# Mutating a minibinder against a Serratia AraC-like ligand binding domain

Target, an AraC-like ligand binding domain from Serratia: MSQYAPQFWRDERLPFVEARHVEDGRKLCYALHSHEFFCIGTITAGTSTYVNGDQHLQVKTGDVVIINPQQAHGCNPIGDQRWAYTMFYIDQHWLATLQQDPSSGFVPFKQIISQDKALFSGLNQLYGVLTDPLCCHLEKQIGPGGLLQ

Starting binder, a helical minibinder of 93 residues: SRRRRRHMRRLRRLIRRLRRLHRRLLRRRDDDDDDIDDEIRELIREVIPILMVIVIIMANEDDDDDDDARYISETFDILDEVFDSIREVQRRR

The two are predicted to dock like this:
Amino acid sequence: MSQYAPQFWRDERLPFVEARHVEDGRKLCYALHSHEFFCIGTITAGTSTYVNGDQHLQVKTGDVVIINPQQAHGCNPIGDQRWAYTMFYIDQHWLATLQQDPSSGFVPFKQIISQDKALFSGLNQLYGVLTDPLCCHLEKQIGPGGLLQ
Amino acid sequence: SRRRRRHMRRLRRLIRRLRRLHRRLLRRRDDDDDDIDDEIRELIREVIPILMVIVIIMANEDDDDDDDARYISETFDILDEVFDSIREVQRRR
């Protein structure tokens, strides 16, 4: 079994969000990339590089990263330093309905990083709620028969 | 903001309902048949999108409302207590 493969947590009753945690980011190096999801995540251990568009930063434990849809970005290890993170992948169309009136579409966030402790804590606690077996683990169902009951 | 206040009002209504259901769960004499724990789980699934939106909106707003931040923190504490209570009831069966 691969100890470094990320797992996505999702629930069909909450189709607007997927979440994952990566305990060792050194094993998952990514070229600069983009996608259609809004992403927001927490750095839970260590430090890493953080590229977002033309901005080049370092991130550390306690930081929140904010990545608008279609924005080129990447995080890569610094030398052999361990780092860990939790990331939410959020449907931009769902989020847009909560930001403004229906005619506006998604409004990009202006920040790409935050040190707000309430935000950091809230995101980590949300991950805990989403992944609690009593709540939202569609991936933990064992098929017909309702063993999760 | 006006959007944040709307979502906060929705959250407060849901959490009041959750607290009532939680109290009923804690007072249940024998855990047979009334499906309180299922009702609680359904309510938590209604809470999650609202709570997520509020946390994310807080990221985009410069307004540092300590009362809202405290309420969000307390909400997570309540969720933890509710999960613990449901697990305890299930263990007693």
């Amino acid at each position: 079994m691969s100890q470094y493969a990320p797992q996505f947590w999702r629930d069909e009753r909450l189709p607007f969000v997927e979440a994952r945690h990566v305990e060792d980011g050194r094993k998952l190096c990514y070229a600069l990339h983009s996608h259609e999801f809004f992403c927001i995540g927490t750095i839970t251990a260590g430090t890493s590089t953080y590229v977002n568009g033309d901005q080049h930063l370092q991130v550390k434990t306690g930081d929140v990263v904010i990545i608008n849809p279609q924005q080129a970005h990447g995080c890569n290890p610094i030398g052999d330093q361990r780092w860990a993170y939790t990331m939410f992948y959020i449907d931009q169309h769902w989020l847009a309905t909560l930001q403004q009136d229906p005619s506006s579409g998604f409004v990009p966030f202006k920040q790409i990083i935050s040190q707000d402790k309430a935000l950091f804590s809230g995101l980590n606690q949300l991950y805990g709620v989403l992944t609690d077996p009593l709540c939202c683990h569609l991936e933990k169902q064992i098929g017909p028969g309702g063993l999760l009951q | 903001s006006r959007r944040r206040r709307r979502h906060m009002r929705r959250l407060r209504r849901l959490i009041r309902r959750l607290r009532r259901l939680h109290r009923r769960l804690l007072r249940r004499r024998d855990d047979d048949d009334d499906d309180i724990d299922d009702e609680i789980r359904e309510l938590i699934r209604e809470v999650i999108p609202i709570l997520m939106v509020i946390v994310i909106i807080m990221a985009n707003e410069d307004d540092d409302d300590d009362d809202d931040a405290r309420y969000i923190s307390e909400t997570f504490d309540i969720l933890d207590e509710v999960f613990d209570s449901i697990r305890e009831v299930q263990r007693r069966r």

Every structure and every conclusion about binding here came from computational prediction, and nothing was measured.

The site was largely hydrophobic. It included the target's helical residues W94, L95, L98, L119, G122, L123, L126, V129 and L130, with V17 from a strand and F16 and F109 from loops. The binder laid its second helix across this surface, using I48, P49, M52, V53, V55, I56, A59 and N60. Its third helix covered the target's stretch from G122 to C135 with F76, F83 and I86, while binder R87 formed a salt bridge with target D132. From the first helix, binder R3 reached the target backbone at T97 and Q100.

Each trial mutated the running best, which was initially the starting binder.

## The middle of helix 2

Trial 1 made V53I, and the edited binder was predicted to bind about as strongly as before. The valine had rested against target W94 and L98, whereas the isoleucine kept only L98. Both side chains are hydrophobic and beta-branched, and the extra carbon apparently found nothing useful to fill. The mutation was not kept.

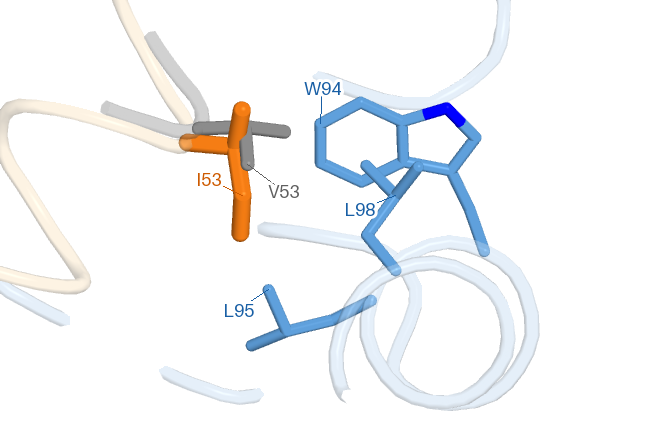
V53I beside target W94, L95 and L98, with the old side chain gray, the new one orange and the target's residues blue, as in all the close-ups. Only one of the repeated predictions is pictured each time, with dashes for its possible hydrogen bonds; only those that persist from model to model count as bonds in the text.

Trial 2 tested M52W, which in terms of predicted binding was neither a gain nor a loss. The methionine had touched target F16, V17 and L126. Tryptophan held these and also reached F88, I90, L123 and L130. This hydrophobic hollow evidently had room for a large ring, but the contacts did not explain why filling it brought no benefit. Methionine stayed.

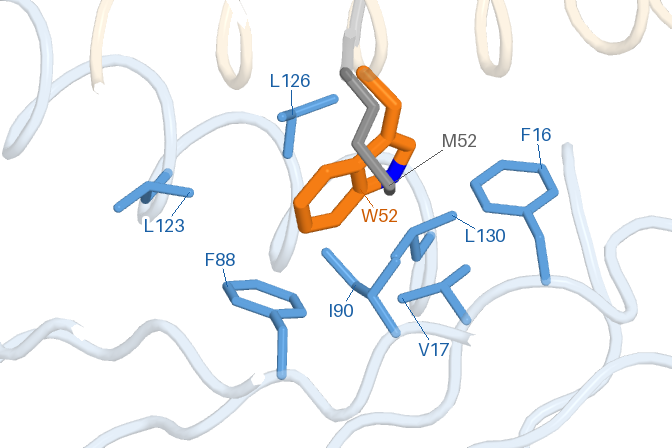
M52W among target F16, V17, F88, I90, L123, L126 and L130.

In trial 3, the P49E variant was predicted to be a stronger binder than the running best. Glutamate lay against target F16, as proline had. Nearby, binder M52 gained target L130 and binder I56 gained W94, while binder I48 lost L14 and binder R45 lost its hydrogen bond to the backbone of C135. Binder R3 now hydrogen-bonded to the backbone of target L98.

Position 49 had found no new partner, so the benefit may have come from the helix itself. Proline lacks the amide hydrogen needed for a helical hydrogen bond, and replacing it probably let helix 2 sit more regularly on the site. P49E was carried forward.

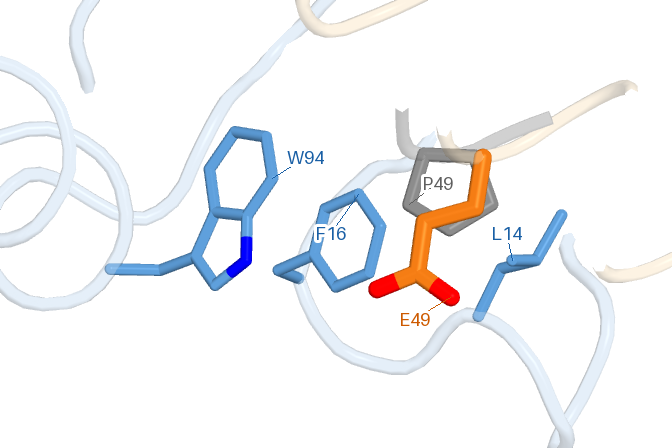
P49E with target L14, F16 and W94.

## The rim near L98 and F109

Trial 4 combined R3F and M58I, giving what was likely a poorer binder in the prediction. At binder position 3, phenylalanine could not reproduce arginine's hydrogen bond to the backbone of target L98, and it leaned on Q100 instead. In helix 2, M58 had packed against target A118, but the shorter, branched isoleucine only grazed D116. Either loss could have mattered, and the pair was discarded.

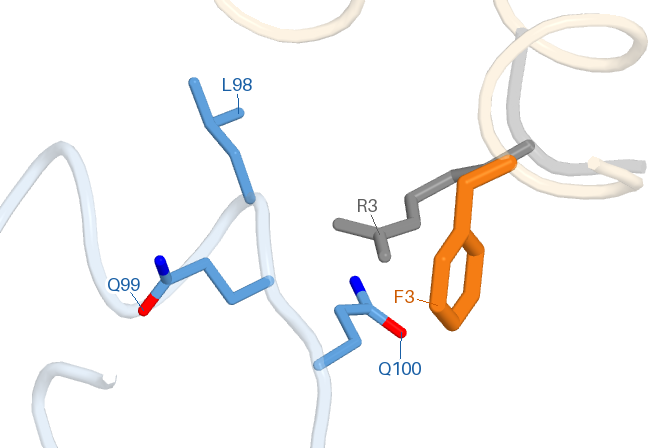
R3F near target L98, Q99 and Q100.

Trial 5 paired N60L with I86T, which in silico lowered the expected affinity sharply. Leucine at binder position 60 kept the asparagine's contact with target F109 and added L98 and Q99. Threonine at 86, in helix 3, still met target L134, but offered it a smaller and more polar surface than isoleucine had.

Helix 2 also lost contacts: binder E49 moved from target F16 to L14, V55 left target L126, and R41 lost a hydrogen bond to the backbone of target L134. The damage seemed to extend across the interface, though it could not be assigned to one mutation. Neither was kept.

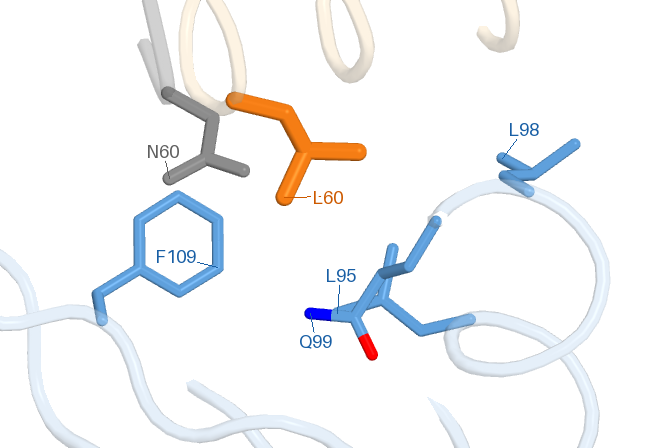
N60L with target L95, L98, Q99 and F109.

Trial 6 introduced R3T and R41T, and the prediction placed the variant level with the running best. Both binder arginines had donated hydrogen bonds to the target backbone, R3 at L98 and R41 at L134. The short threonines made neither bond, with T3 merely brushing target L98 and Q100, and T41 brushing R13. These peripheral bonds therefore seemed dispensable, which suggested that trial 4 had suffered from M58I or from the phenylalanine itself. The running best was unchanged.

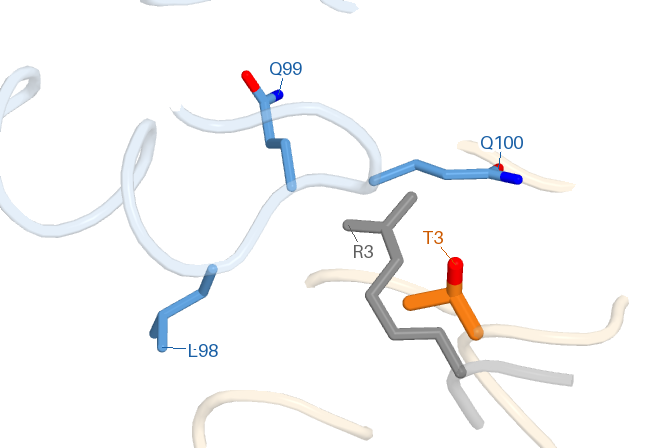
R3T near target L98, Q99 and Q100.

## The surface around F16 and W94

Trial 7 made M52L, and this binder was expected to hold the target just as strongly. Leucine preserved the contacts with target F16, V17 and L126, and exchanged L130 for W94. As with tryptophan, a different hydrophobic shape seemed to serve equally well, and methionine was retained.

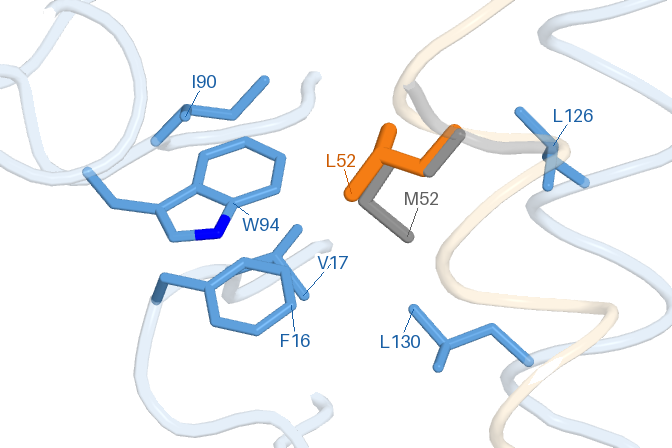
M52L among target F16, V17, I90, W94, L126 and L130.

Trial 8 tested V53P, a large step backward in predicted binding. Proline still touched target W94 and L98, just as valine had. Elsewhere, binder M52 picked up target W94, binder I56 switched from W94 to L95, and binder L79 lost V129. Such modest rearrangements hardly accounted for the size of the drop. The likelier cause was a proline disrupting the middle of the main binding helix, the reverse of the change in trial 3. It was rejected.

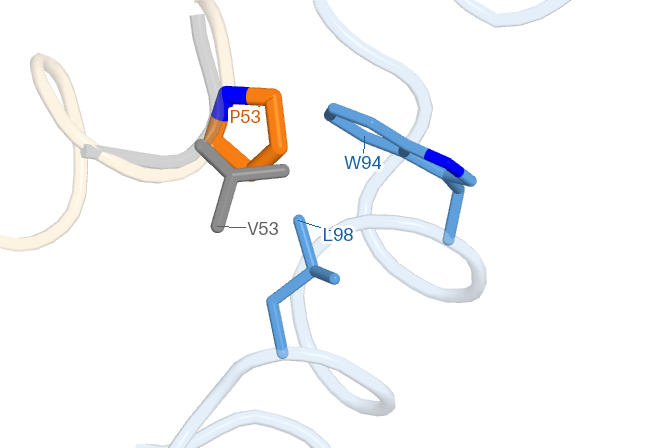
V53P against target W94 and L98.

Trial 9 returned to V53I, now alongside E49, and the variant was computed to be no different from the running best in binding. This time isoleucine kept both target W94 and L98, while neighbouring binder M52 traded L130 for F88. The two aliphatic residues again looked interchangeable, and valine stayed.

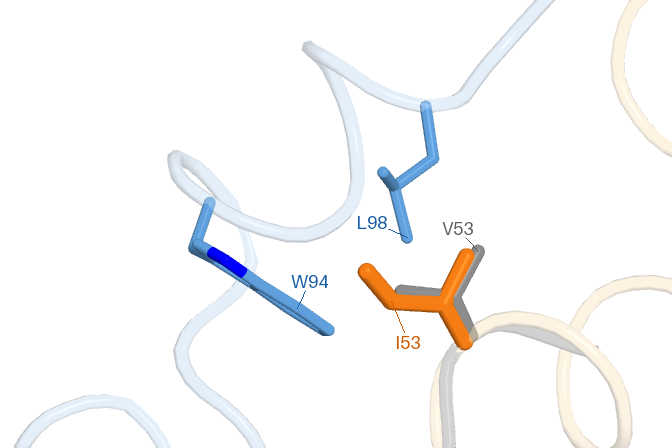
V53I against target W94 and L98.

## Helix 2 from R13 to L126

Trial 10 made I44M and R45H together, and the result was modelled as likely on par with the running best. Binder I44 had only skimmed target C135, and methionine made no lasting contact at all. Binder R45 had lain against target R13. Histidine kept that contact, added C135 and C136, and hydrogen-bonded to D11, R13 and the backbone of C135.

Histidine looked a natural neighbour for an arginine, since it is mostly uncharged and can donate or accept hydrogen bonds. However, exposed polar bonds compete with water, which may be why the pair gained nothing. It was not adopted.

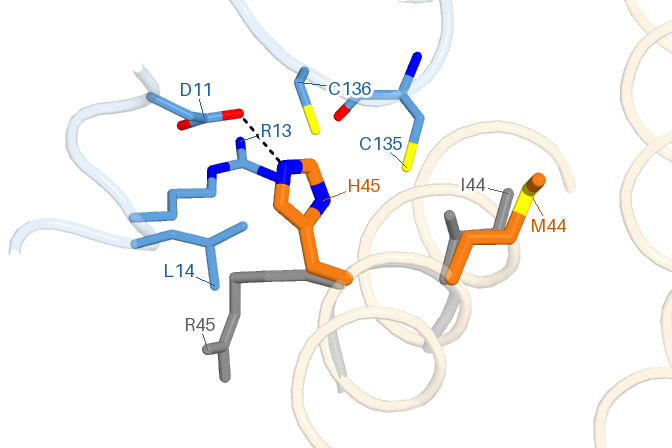
R45H and I44M with target D11, R13, L14, C135 and C136.

Trial 11 combined I48M and V55A, which in silico reduced affinity for the target. Binder I48 had contacted target V129 and C135, and methionine shifted to L126, V129 and L130. At binder position 55, alanine kept target L123 but no longer reached L126. Between them, binder M52 lost F16, V17 and L130 while gaining F88. Shrinking residue 55 plausibly left a gap in the hydrophobic packing, although the flexible methionine at 48 could also have unsettled it. Both were dropped.

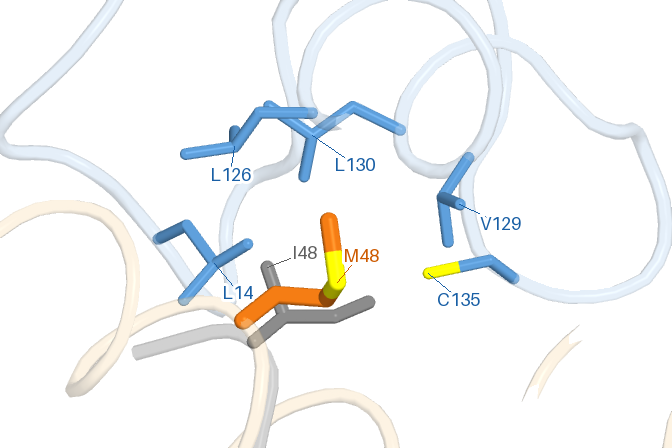
I48M with target L14, L126, V129, L130 and C135.

Trial 12 tested R41D, which was computed to stand level with the running best. The charge reversal replaced a hydrogen bond to the backbone of target L134 with a salt bridge to target R13, and binder R3 lost its bond to L98. With arginine, threonine and aspartate all tolerated, position 41 appeared to contribute little. Arginine remained.

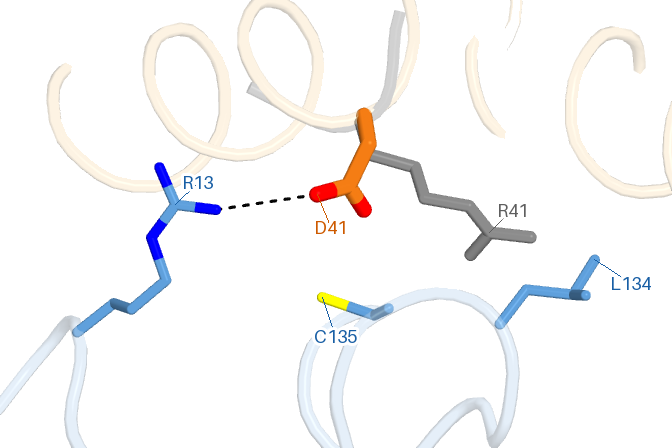
R41D near target R13, L134 and C135.

## Helix 2 and its flanking helices

Trial 13 brought M52W and N60L together, and the edited binder was predicted to bind as strongly as the running best. Relative to methionine, the tryptophan added target F88, I90 and L123 and gave up L130. The leucine added target Q99 to the existing F109 contact. Once more, broader packing did not help, and neither mutation was kept. Since L60 was tolerated here, I86T became the likelier source of the loss in trial 5, although it was never tested alone.

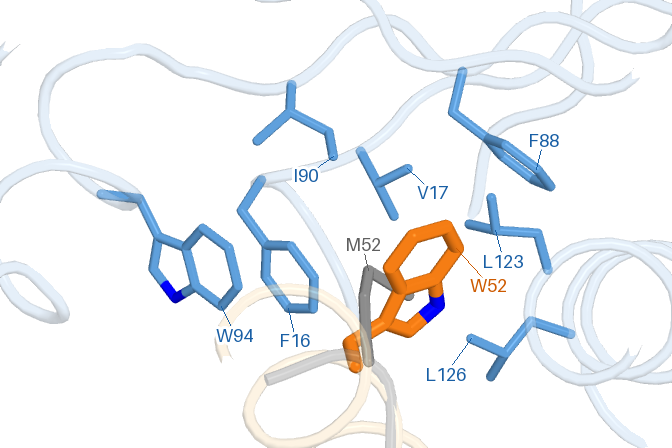
M52W among target F16, V17, F88, I90, W94, L123 and L126.

Trial 14 paired L51T with V53I, and predicted binding neither rose nor fell appreciably. Binder residue 51 only grazed target L126 as either leucine or threonine, which probably explained its tolerance of a polar group. I53 covered target W94 and L98 as valine had. Binder M52 lost target F16 and binder M58 lost A118 without evident cost, a hint that this A118 contact alone did not explain trial 4. The pair was set aside.

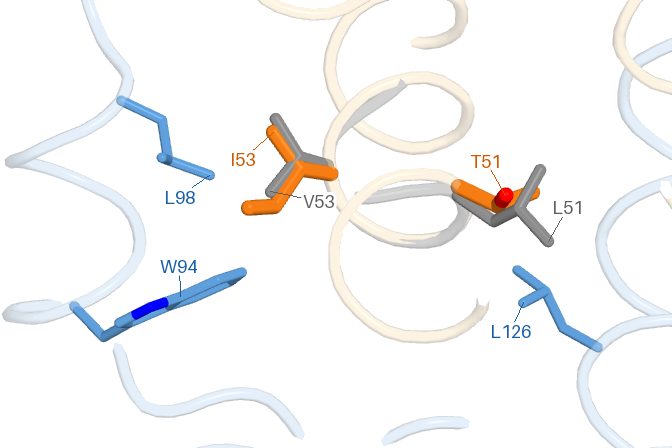
V53I and L51T with target W94, L98 and L126.

In trial 15, the M52I variant was indistinguishable from the running best in modelled binding. Isoleucine held target F16 and L126 but let go of V17 and L130. Those two retained partners were shared by methionine, leucine and tryptophan, so covering them may have been most of what this position needed to do. M52 stayed.

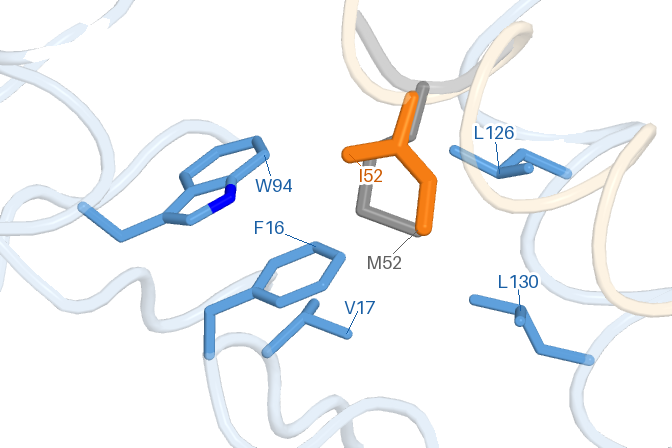
M52I with target F16, V17, W94, L126 and L130.

Trial 16 made Q90R near the end of the binder's third helix, and the prediction put it likely on par with the running best. Glutamine and arginine each made only glancing contact with target L134, so the added charge had no apparent partner. It was not carried forward.

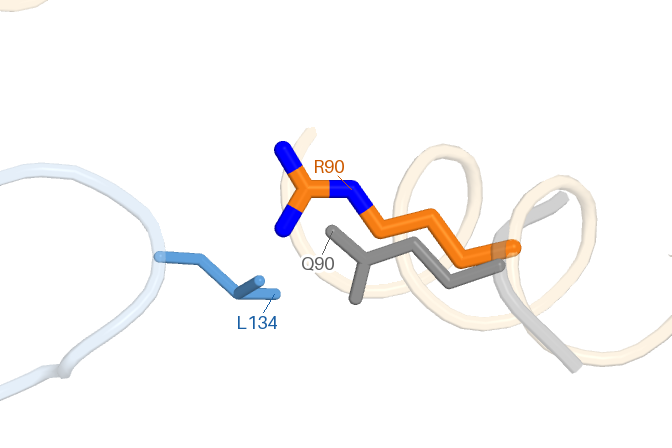
Q90R near target L134.

Trial 17 combined V55L and D80N, which in silico raised affinity for the target. Binder V55 had touched target L123 and L126, and the longer leucine extended this to L119 and G122. Glycine has no side chain, so G122 probably left a dip in the target helix that leucine could fill. Binder F76 also came to rest on G122, and binder I56 gained L95, while M52 lost L130.

In helix 3, D80 had made no persistent contact, and N80 just brushed target V129. Removing a charge beside this hydrophobic surface may have helped too. The contacts pointed more toward L55, but the mutations were not separated. Both were carried forward.

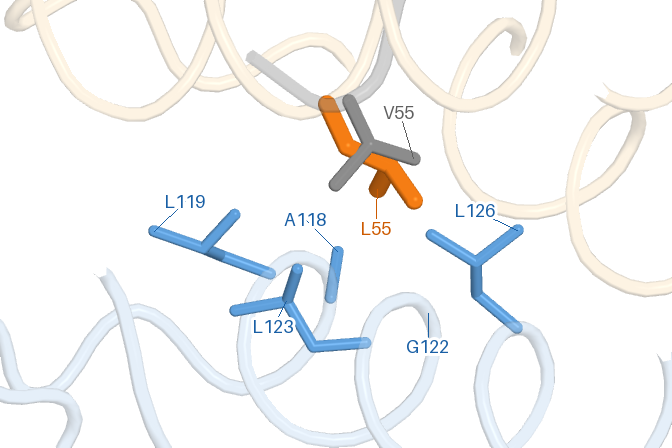
V55L against target A118, L119, G122, L123 and L126.

Trial 18 tested H7W with V53I, and the calculation placed the variant alongside the running best. Binder H7, in helix 1, had made no stable contact, and even tryptophan only skimmed target L98. I53 again matched valine's packing on target W94 and L98. The ring was probably too peripheral to matter, and neither mutation was kept.

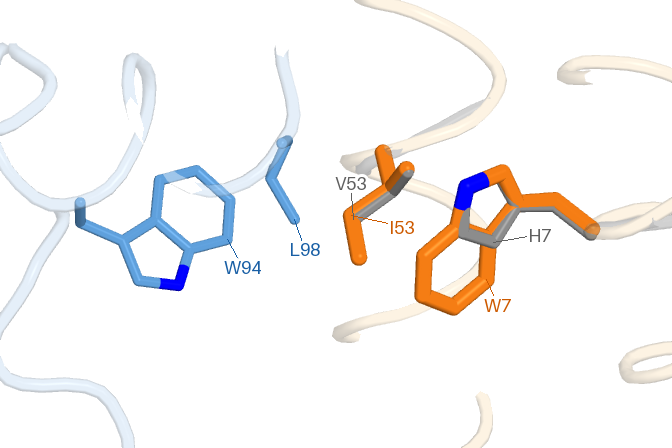
V53I and H7W with target W94 and L98.

## The whole interface

The best design overall came from trial 17 and carried P49E, V55L and D80N. It was predicted to bind far better than the starting binder, with a confidently modelled interface.

Final binder: SRRRRRHMRRLRRLIRRLRRLHRRLLRRRDDDDDDIDDEIRELIREVIEILMVILIIMANEDDDDDDDARYISETFDILNEVFDSIREVQRRR

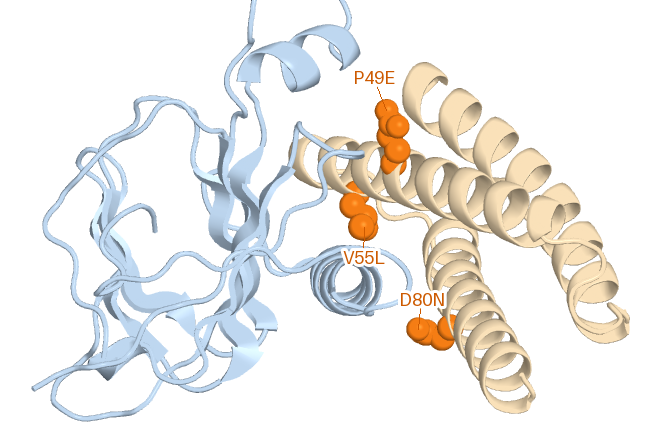
The final complex, with the target pale blue, the binder pale orange and the side chains that differ from the start shown as orange spheres.

The predictions favored an unbroken second helix with a hydrophobic face. On it, binder I48 covered target V129 and L130, and I56 met I90, W94, L95 and F109. Binder position 52 accepted methionine, leucine, isoleucine or tryptophan over target F16 and L126, and position 53 accepted valine or isoleucine by W94 and L98. At 55, the favored design had a leucine reaching target L119 and G122, accompanied by a neutral asparagine at 80.

Helix 3 supplied the other side of the interface. Binder F76 and F83 lay along the target from G122 to C135, and R87 paired with target D132, though none of these was varied. Binder I86 seemed best left hydrophobic against target L134.

The predictions argued most clearly against proline at binder positions 49 and 53. They also disfavored the pairs N60L with I86T, I48M with V55A, and R3F with M58I. Extra bulk at 52 and new polar bonds from 41 or 45 brought no predicted gain, whereas both improvements were consistent with a better fit of helix 2 against the target's hydrophobic surface.